The target was a YcgL domain-containing protein from Larkinella, possibly just one domain of it: MITHIYQSSIHENWYLVLPVQKEDDFSDVPAEVFTEFGEPLKMESPDSGPGSLGIDLFQVRSDFDTQSYHVAKVVAPAAP

The starting nanobody, numbered sequentially along its chain like the target, was: EVQLVESGGGLVQAGGSLRLSCVASGILSNFKVMAWYRQPPGNERDWVATIFRNRIAYADSVKGRFTVSRDNAKNTLYLQMNSLEPEDTATYYCWDPRNEIWGQGTLVTVSS

Predicted structure:
């Protein structure tokens, strides 16, 4: 699954996941999400995928069917 | 270091309008998340609106009456308040979630 992942500027383990066609397009994300999430900081890594950050890919696929975005609040520490 | 200073509050009659300003000492841009909150007397702070890029969300209680805008060249966030009601009486704050900084607030009193 190819996605775009953004890290919360406030919570280091919170991520916003967008479908491949929605790169830097936050139009489907309700603006109140950003009240707690802060600025979405785009992540770039050659081997980075949602699963490597502890993001549940089944929840991503489920959310993409209904809302075209996913907010993950991961408890485990993110790998550098 | 970011500082936020609200202004434009005052006494206004019900049905009136008021425009609040929040001047930021840091850089505002379309990529910056900013929010407005208000604290009615004796109550907790309530969310009013959030702006990010060209997206603005409003609390149901203010939809259609309040409009948020910003002028990045002036590092200023605005809250246009129309059709004011006594229930809008509160201290209004701007909020920078990333830096966790509140302004000092500006009091709006709406008389009946």

Nothing was measured in the lab: every structure and outcome here is a computed prediction.

## Step 1: Positions 31, 33, 52 and 55

The binder's Phe31 went to Tyr, Val33 to Asn, Phe52 to Val and Arg55 to Asn. Phe31 had grazed target Glu39, while Val33 lay against Phe34, Gly38 and Glu39 and hydrogen-bonded to Glu39 through backbone. Phe52 had nestled against the target's Phe26, Phe34 and Pro40, and Arg55 had bonded to its backbone at Ser27 and Val29.

The predicted affinity conferred by these changes trailed that of the starting design, which remained the current lead. No reliable binding arrangement emerged. Lost hydrophobic contact at 33 and 52 may have contributed.

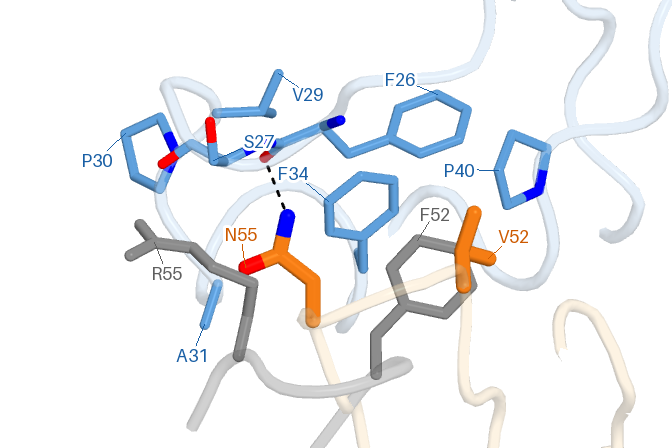
Arg55 to Asn and Phe52 to Val near target Phe26, Ser27 and Phe34, with old side chains gray, new ones orange and target residues blue. Here and below, any dashes link polar atoms that lie close in one sampled model; the text goes by what most predictions agree on, which may be fewer bonds.

## Step 2: Positions 33, 52, 53 and 98

Val33 went to Leu and Phe52 to Ile, both beside target Phe34, along with Arg53 to Lys and Arg98 to Asn. In CDR2, Arg53 had touched target Phe26 and bonded to the backbone of Asp24. In CDR3, Arg98 had rested on target Ser9, Glu39 and Leu41.

Introducing these changes decreased the predicted affinity, and the complex could not be modelled with confidence. Positions 33 and 52 stayed hydrophobic, so shape may have mattered, though either lost arginine could also have been responsible.

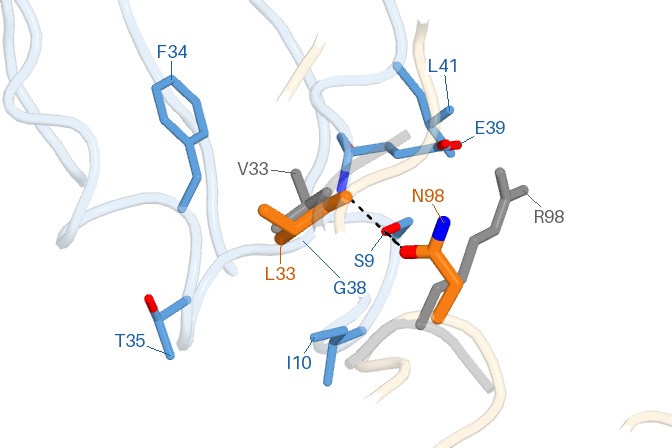
Arg98 to Asn and Val33 to Leu near target Ser9, Phe34, Glu39 and Leu41.

## Step 3: Position 53

Arg53 went to Gln, replacing the side chain that reached target Asp24 and Phe26.

With this change, the modelled complex seemed more tightly bound, and it became the current lead. Gln53 only brushed Phe26 and lost the bond to Asp24, so the contacts did not explain the gain.

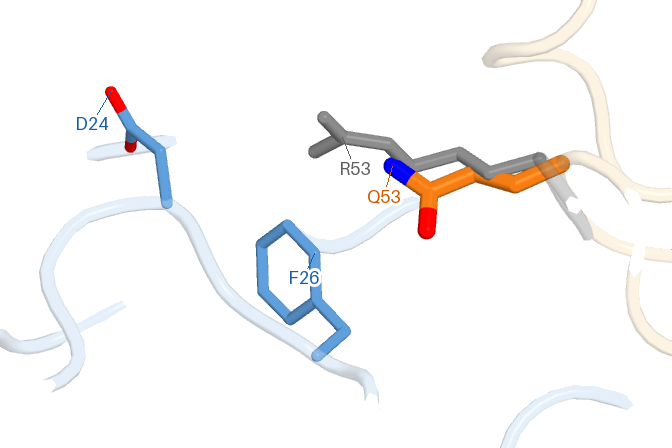
Arg53 to Gln beside target Asp24 and Phe26.

## Step 4: Positions 31 and 32

In CDR1, Phe31 went to Leu and Lys32 to Arg. In the current lead, Phe31 lay against target Phe26, Glu39 and Pro40, and Lys32 formed a salt bridge with Glu39.

The pair's predicted affinity trailed that of the current lead. Leu31 scarcely reached Glu39, while Arg32 kept the salt bridge. Binder Arg98 also paired with Glu39 but left target Ser9. The extra charge pairing apparently did not offset the lost packing.

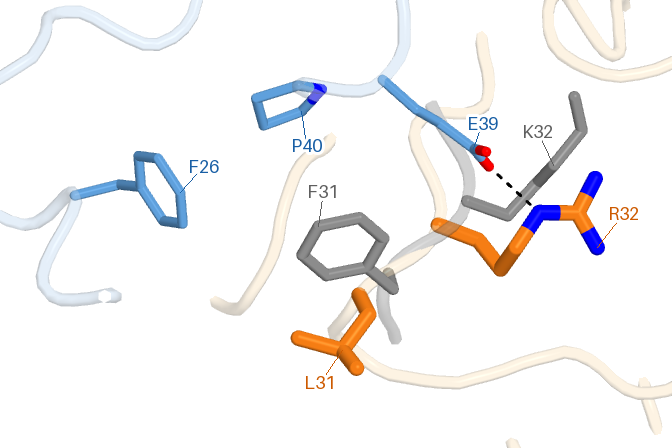
Phe31 to Leu and Lys32 to Arg near target Phe26, Glu39 and Pro40.

## Step 5: Positions 55 and 56

In CDR2, Arg55 went to Tyr and Ile56 to Val. Arg55 had bonded to the target backbone at Phe26 and Val29 and touched Ser27 and Ala31. Ile56 had only skimmed Ala31.

Introducing the pair increased the predicted affinity, and both were carried forward. Tyr55 settled against Phe26 and Ser27, while Val56 remained peripheral. An aromatic ring plausibly suited the Phe26 surface, even though binder Trp47 lost a hydrogen bond to target Thr35 and Pro97 eased away from target Ile10.

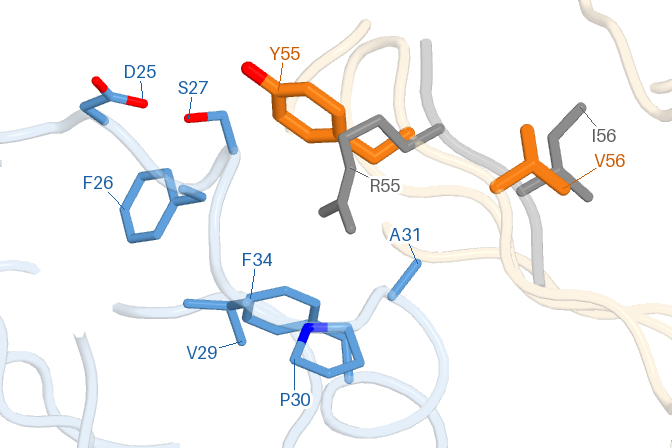
Arg55 to Tyr and Ile56 to Val near target Phe26, Ser27, Val29 and Ala31.

## Step 6: Position 50

Thr50, in CDR2, went to Leu. It had packed against and hydrogen-bonded to Thr35 on a target helix.

With Leu50, the modelled complex seemed far more loosely bound and had no dependable arrangement. Leucine is bulkier and has no hydroxyl, so it probably crowded the site while forfeiting the bond.

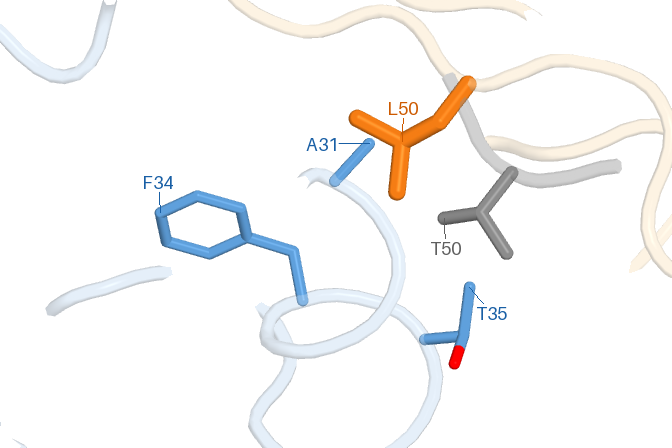
Thr50 to Leu beside target Ala31, Phe34 and Thr35.

## Step 7: Position 30

Asn30, a CDR1 residue with no lasting target contact, went to Asp.

The predicted affinity conferred by Asp30 roughly equalled that of the current lead, and the change was not kept. Asp30 also stayed clear of the target, likely leaving its charge little to act on.

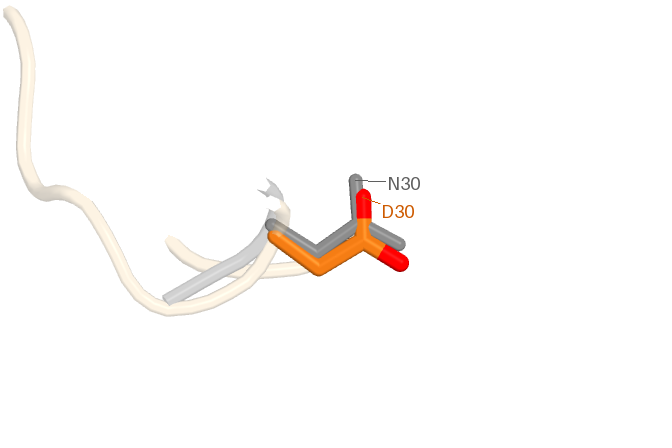
Asn30 to Asp, with no target residue close enough to draw.

## Step 8: Positions 52 and 55

Phe52 went to Tyr and Tyr55 to Trp. Both rings had touched target Phe26, with Phe52 also meeting Phe34 and Pro40, and Tyr55 meeting Ser27.

Introducing these changes sharply decreased the predicted affinity. The binder docked differently: Tyr52 moved to target Gly38 and Glu39, while Trp55 covered Phe26, Phe34, Glu39 and Pro40. The enlarged pair may not have fitted the original arrangement.

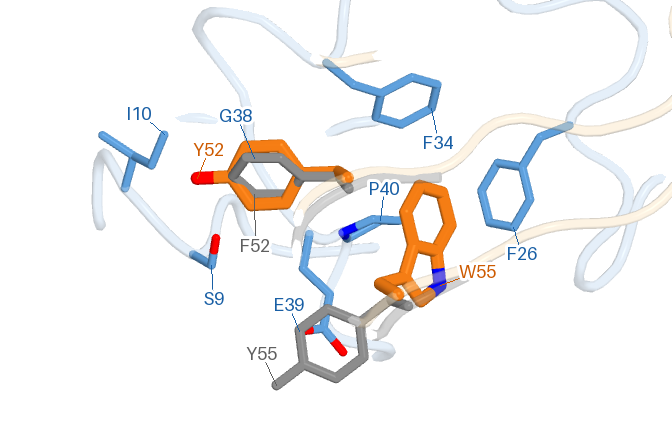
Tyr55 to Trp and Phe52 to Tyr near target Phe26, Phe34, Glu39 and Pro40, with the old binder laid onto the new pose.

## Step 9: Positions 32, 33, 53 and 97

Lys32 went to His, Val33 to Asn, Gln53 to Tyr and Pro97 to Ser. Lys32 and Val33 had both held target Glu39. Gln53 had lightly touched target Phe26, and Pro97 had grazed Ile10 and Thr35.

With these changes, the modelled complex seemed much more loosely bound, and its geometry was uncertain. Mostly neutral histidine is a poor substitute in a salt bridge, and asparagine is polar where valine had packed, but neither was tested alone.

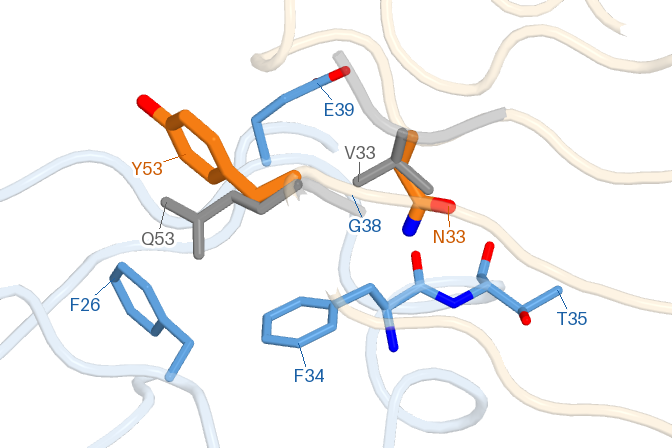
Val33 to Asn and Gln53 to Tyr near target Phe26, Phe34 and Glu39, with the variant laid onto the earlier pose.

## Step 10: Position 52

Phe52, seated against target Phe26, Phe34 and Pro40, went to Trp.

The predicted affinity conferred by Trp52 fell far short of the current lead's. It still touched Phe26 and Pro40 but no longer Phe34, suggesting that the larger ring could not sit as snugly in this hydrophobic patch.

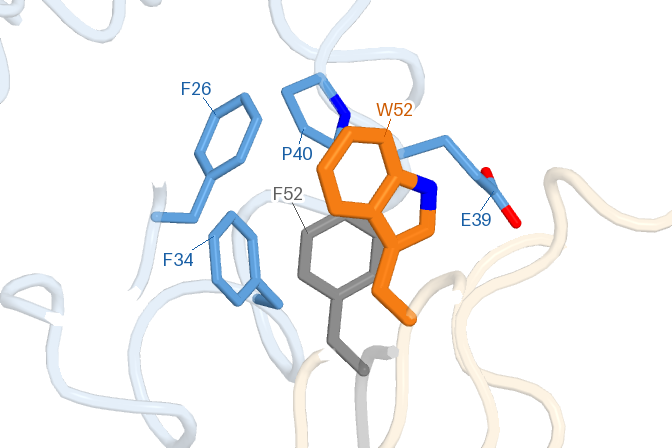
Phe52 to Trp among target Phe26, Phe34 and Pro40.

## Step 11: Positions 31, 33, 50 and 52

Phe31 went to Tyr, Val33 to Ile, Thr50 to Ile and Phe52 to Leu. Phe31 had leaned on target Glu39 and Pro40, Val33 and Phe52 had shared Phe34, and Thr50 had bonded to Thr35.

Introducing this set greatly decreased the predicted affinity and left no trustworthy model of the complex. Losing the hydroxyl at 50 echoed step 6, though any of the changes could have contributed.

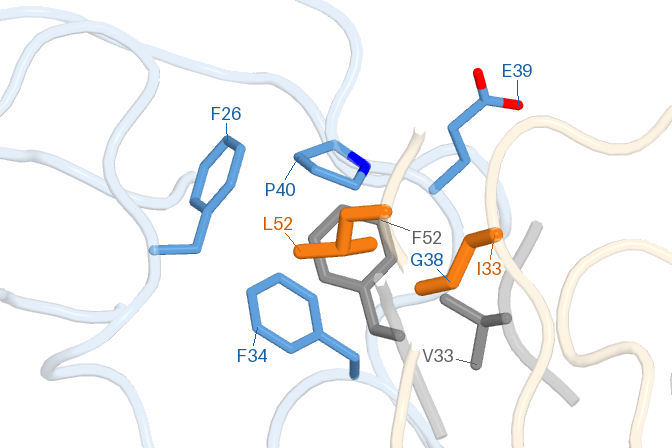
Val33 to Ile and Phe52 to Leu near target Phe26, Phe34, Gly38 and Pro40.

## Step 12: Positions 31, 53, 98 and 100

Phe31 went to Asn, Gln53 to Arg, Arg98 to Leu and Glu100 to Lys. Phe31 had touched target Glu39 and Pro40, Gln53 had brushed Phe26, and Arg98 had rested on Ser9 and Glu39. Glu100 had made no steady contact.

With these changes, the modelled complex seemed more tightly bound, and it became the current lead. Arg53 packed against Phe26, regained its bond to the Asp24 backbone and added a salt bridge with Asp24. Binder Tyr55 gained a bond to the Phe26 backbone. Leu98 kept Ser9, while Asn31 skimmed Glu39 and Lys100 skimmed Ile10.

The added positive charge may have suited this acidic target. No single change could be credited, especially as Gln had beaten Arg at 53 in step 3.

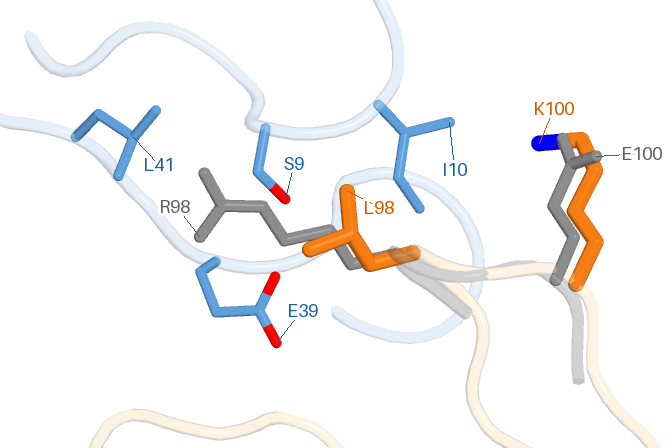
Arg98 to Leu and Glu100 to Lys near target Ser9, Ile10, Glu39 and Leu41.

## Step 13: Positions 55 and 98

Tyr55 went to Thr and Leu98 to Arg. Tyr55 had lain against target Phe26 and Ser27, bonding to the Phe26 backbone, and Leu98 had touched Ser9.

The pair's predicted affinity trailed that of the current lead. Arg98 reached target Ser9, Glu39 and Leu41, but Thr55 merely grazed Ala31. Losing the ring may have outweighed the wider CDR3 contact.

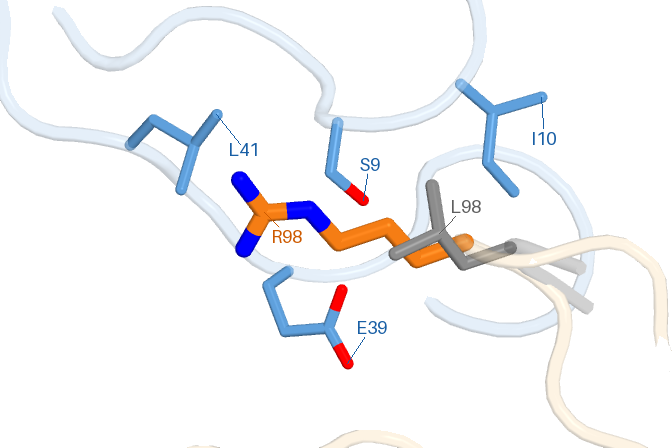
Leu98 to Arg near target Ser9, Glu39 and Leu41.

## Step 14: Position 55

Tyr55, the ring against target Phe26 and Ser27, went back to Arg.

Introducing Arg55 decreased the predicted affinity by a wide margin. It bonded to the target backbone at Phe26 and Val29 and touched Ser27, but did not pack against Phe26. Elsewhere, binder Pro97 gained target Ile10 and Thr50 lost target Ala31. This isolated the tyrosine's value and suggested that ring packing mattered more than extra backbone bonding.

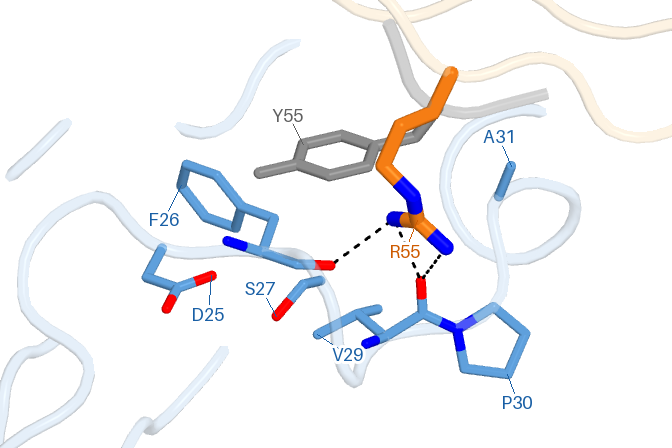
Tyr55 to Arg near target Phe26, Ser27 and Val29.

## Step 15: Position 97

Pro97, a CDR3 residue only lightly touching target Ile10 and Thr35, went to Tyr.

With Tyr97, the modelled complex seemed more loosely bound. The ring packed against Ile10, Thr35 and Gly38 and bonded to the Thr35 backbone, but other contacts shifted. Binder Trp47 moved from target Glu32 to Thr35, Thr50 left Ala31, and Tyr55 switched its bond from Phe26 to Ser27. Binder Asp96 also came close to the like-charged target Glu39. The local gain apparently cost more elsewhere.

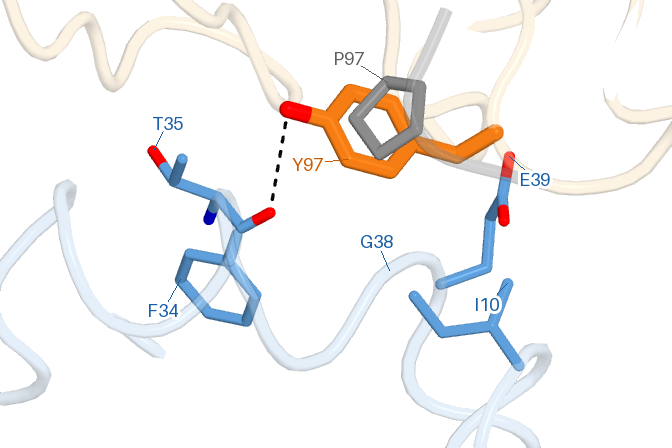
Pro97 to Tyr near target Ile10, Thr35 and Gly38.

## Step 16: Positions 31, 52, 57 and 97

Asn31 went to Thr, Phe52 to Lys, Ala57 to Glu and Pro97 to Asp. Asn31 and Pro97 had made only glancing contacts. Phe52 had filled the target's hydrophobic patch, and Ala57 had sat against its Ala31 and Glu32.

The predicted affinity conferred by this set lay far below the current lead's, with no convincing docking. A charge in the hydrophobic patch and an acid facing target Glu32 were both plausible causes.

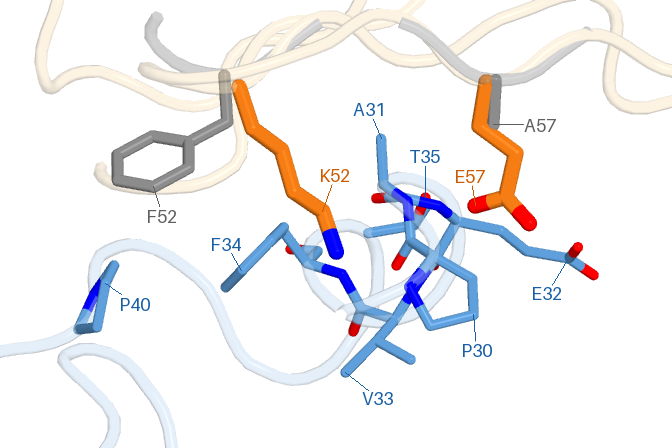
Phe52 to Lys and Ala57 to Glu near target Ala31, Glu32, Phe34 and Pro40, with the variant laid onto the earlier pose.

## Step 17: Positions 53 and 55

Arg53 went to Tyr and Tyr55 to Ala. Both had packed against target Phe26, with Arg53 also bridging to Asp24.

Introducing the pair steeply decreased the predicted affinity. Tyr53 kept Phe26 but lost Asp24, Ala55 scarcely reached target Ala31, and contacts shifted along the target helix. A ring at 53 apparently could not replace what the two original side chains had supplied.

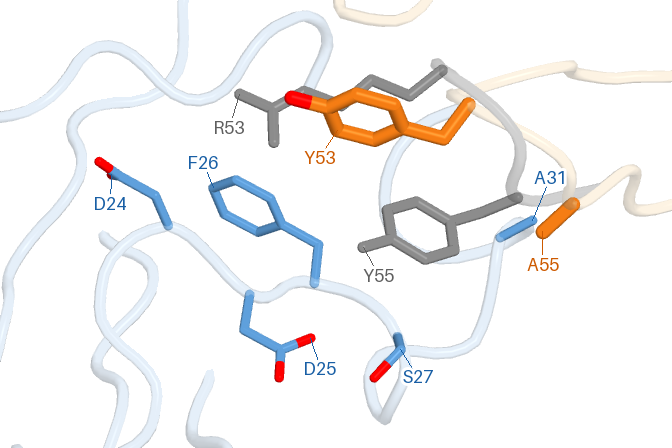
Tyr55 to Ala and Arg53 to Tyr near target Asp24, Phe26, Ser27 and Ala31.

## Step 18: Position 53

Arg53, paired with target Asp24 and resting on Phe26, went to Glu.

With Glu53, the modelled complex seemed far more loosely bound. It lost Asp24 and only brushed Phe26, although binder Tyr37 gained contact with target Thr35. Since the similarly shaped but neutral Gln had served well earlier, repulsion from the target's Asp24 and Asp25 was the likely cause.

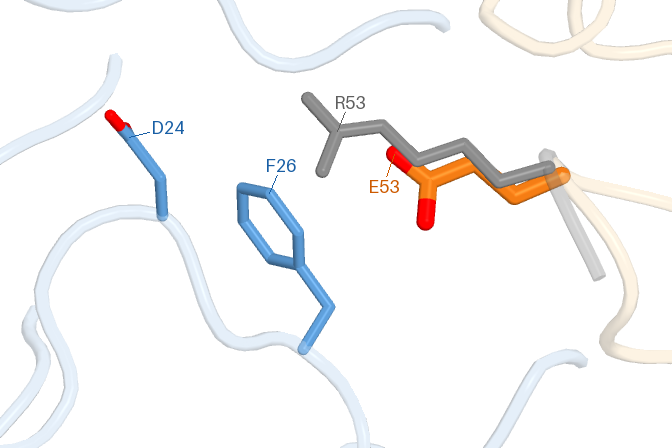
Arg53 to Glu beside target Asp24 and Phe26.

## What the target wants

The best design came from step 12. It carried Phe31 to Asn, Arg55 to Tyr, Ile56 to Val, Arg98 to Leu and Glu100 to Lys, with position 53 back at Arg. Its predicted binding was far better than the start's, with moderate confidence in the interface.

Its sequence was: EVQLVESGGGLVQAGGSLRLSCVASGILSNNKVMAWYRQPPGNERDWVATIFRNYVAYADSVKGRFTVSRDNAKNTLYLQMNSLEPEDTATYYCWDPLNKIWGQGTLVTVSS

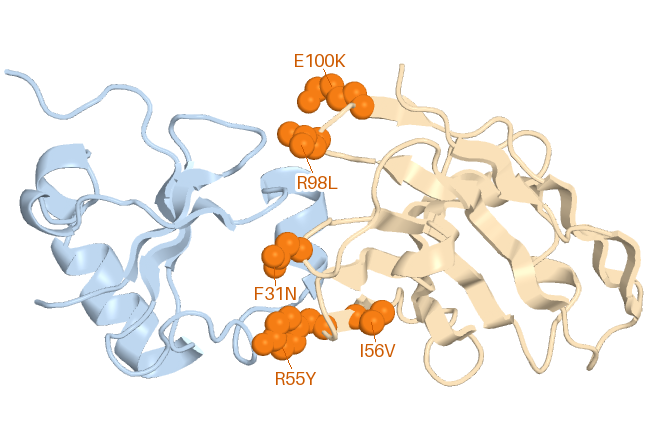
The final complex, with the target pale blue, the binder pale orange and side chains that differ from the start as orange spheres.

The predictions favored an interface carried largely by CDR2: Phe52 against the target's Phe26, Phe34 and Pro40, Tyr55 against Phe26 and Ser27, and small, polar Thr50 bonded to Thr35. Beside target Asp24, position 53 did well as Arg or neutral Gln, depending on its neighbours.

Around that core, the favored designs kept Lys32 paired with target Glu39, compact Val33 against Phe34 and Gly38, and Ala57 and framework Trp47 against the helix at Glu32. Support for these was weaker, as they were changed only in groups or not at all.

The predictions argued against Trp at 52, Leu at 50, an acid at 53, giving up the tyrosine at 55, and a bulky ring at 97. They favored a close fit around target Phe26 and Phe34 over simply adding contacts.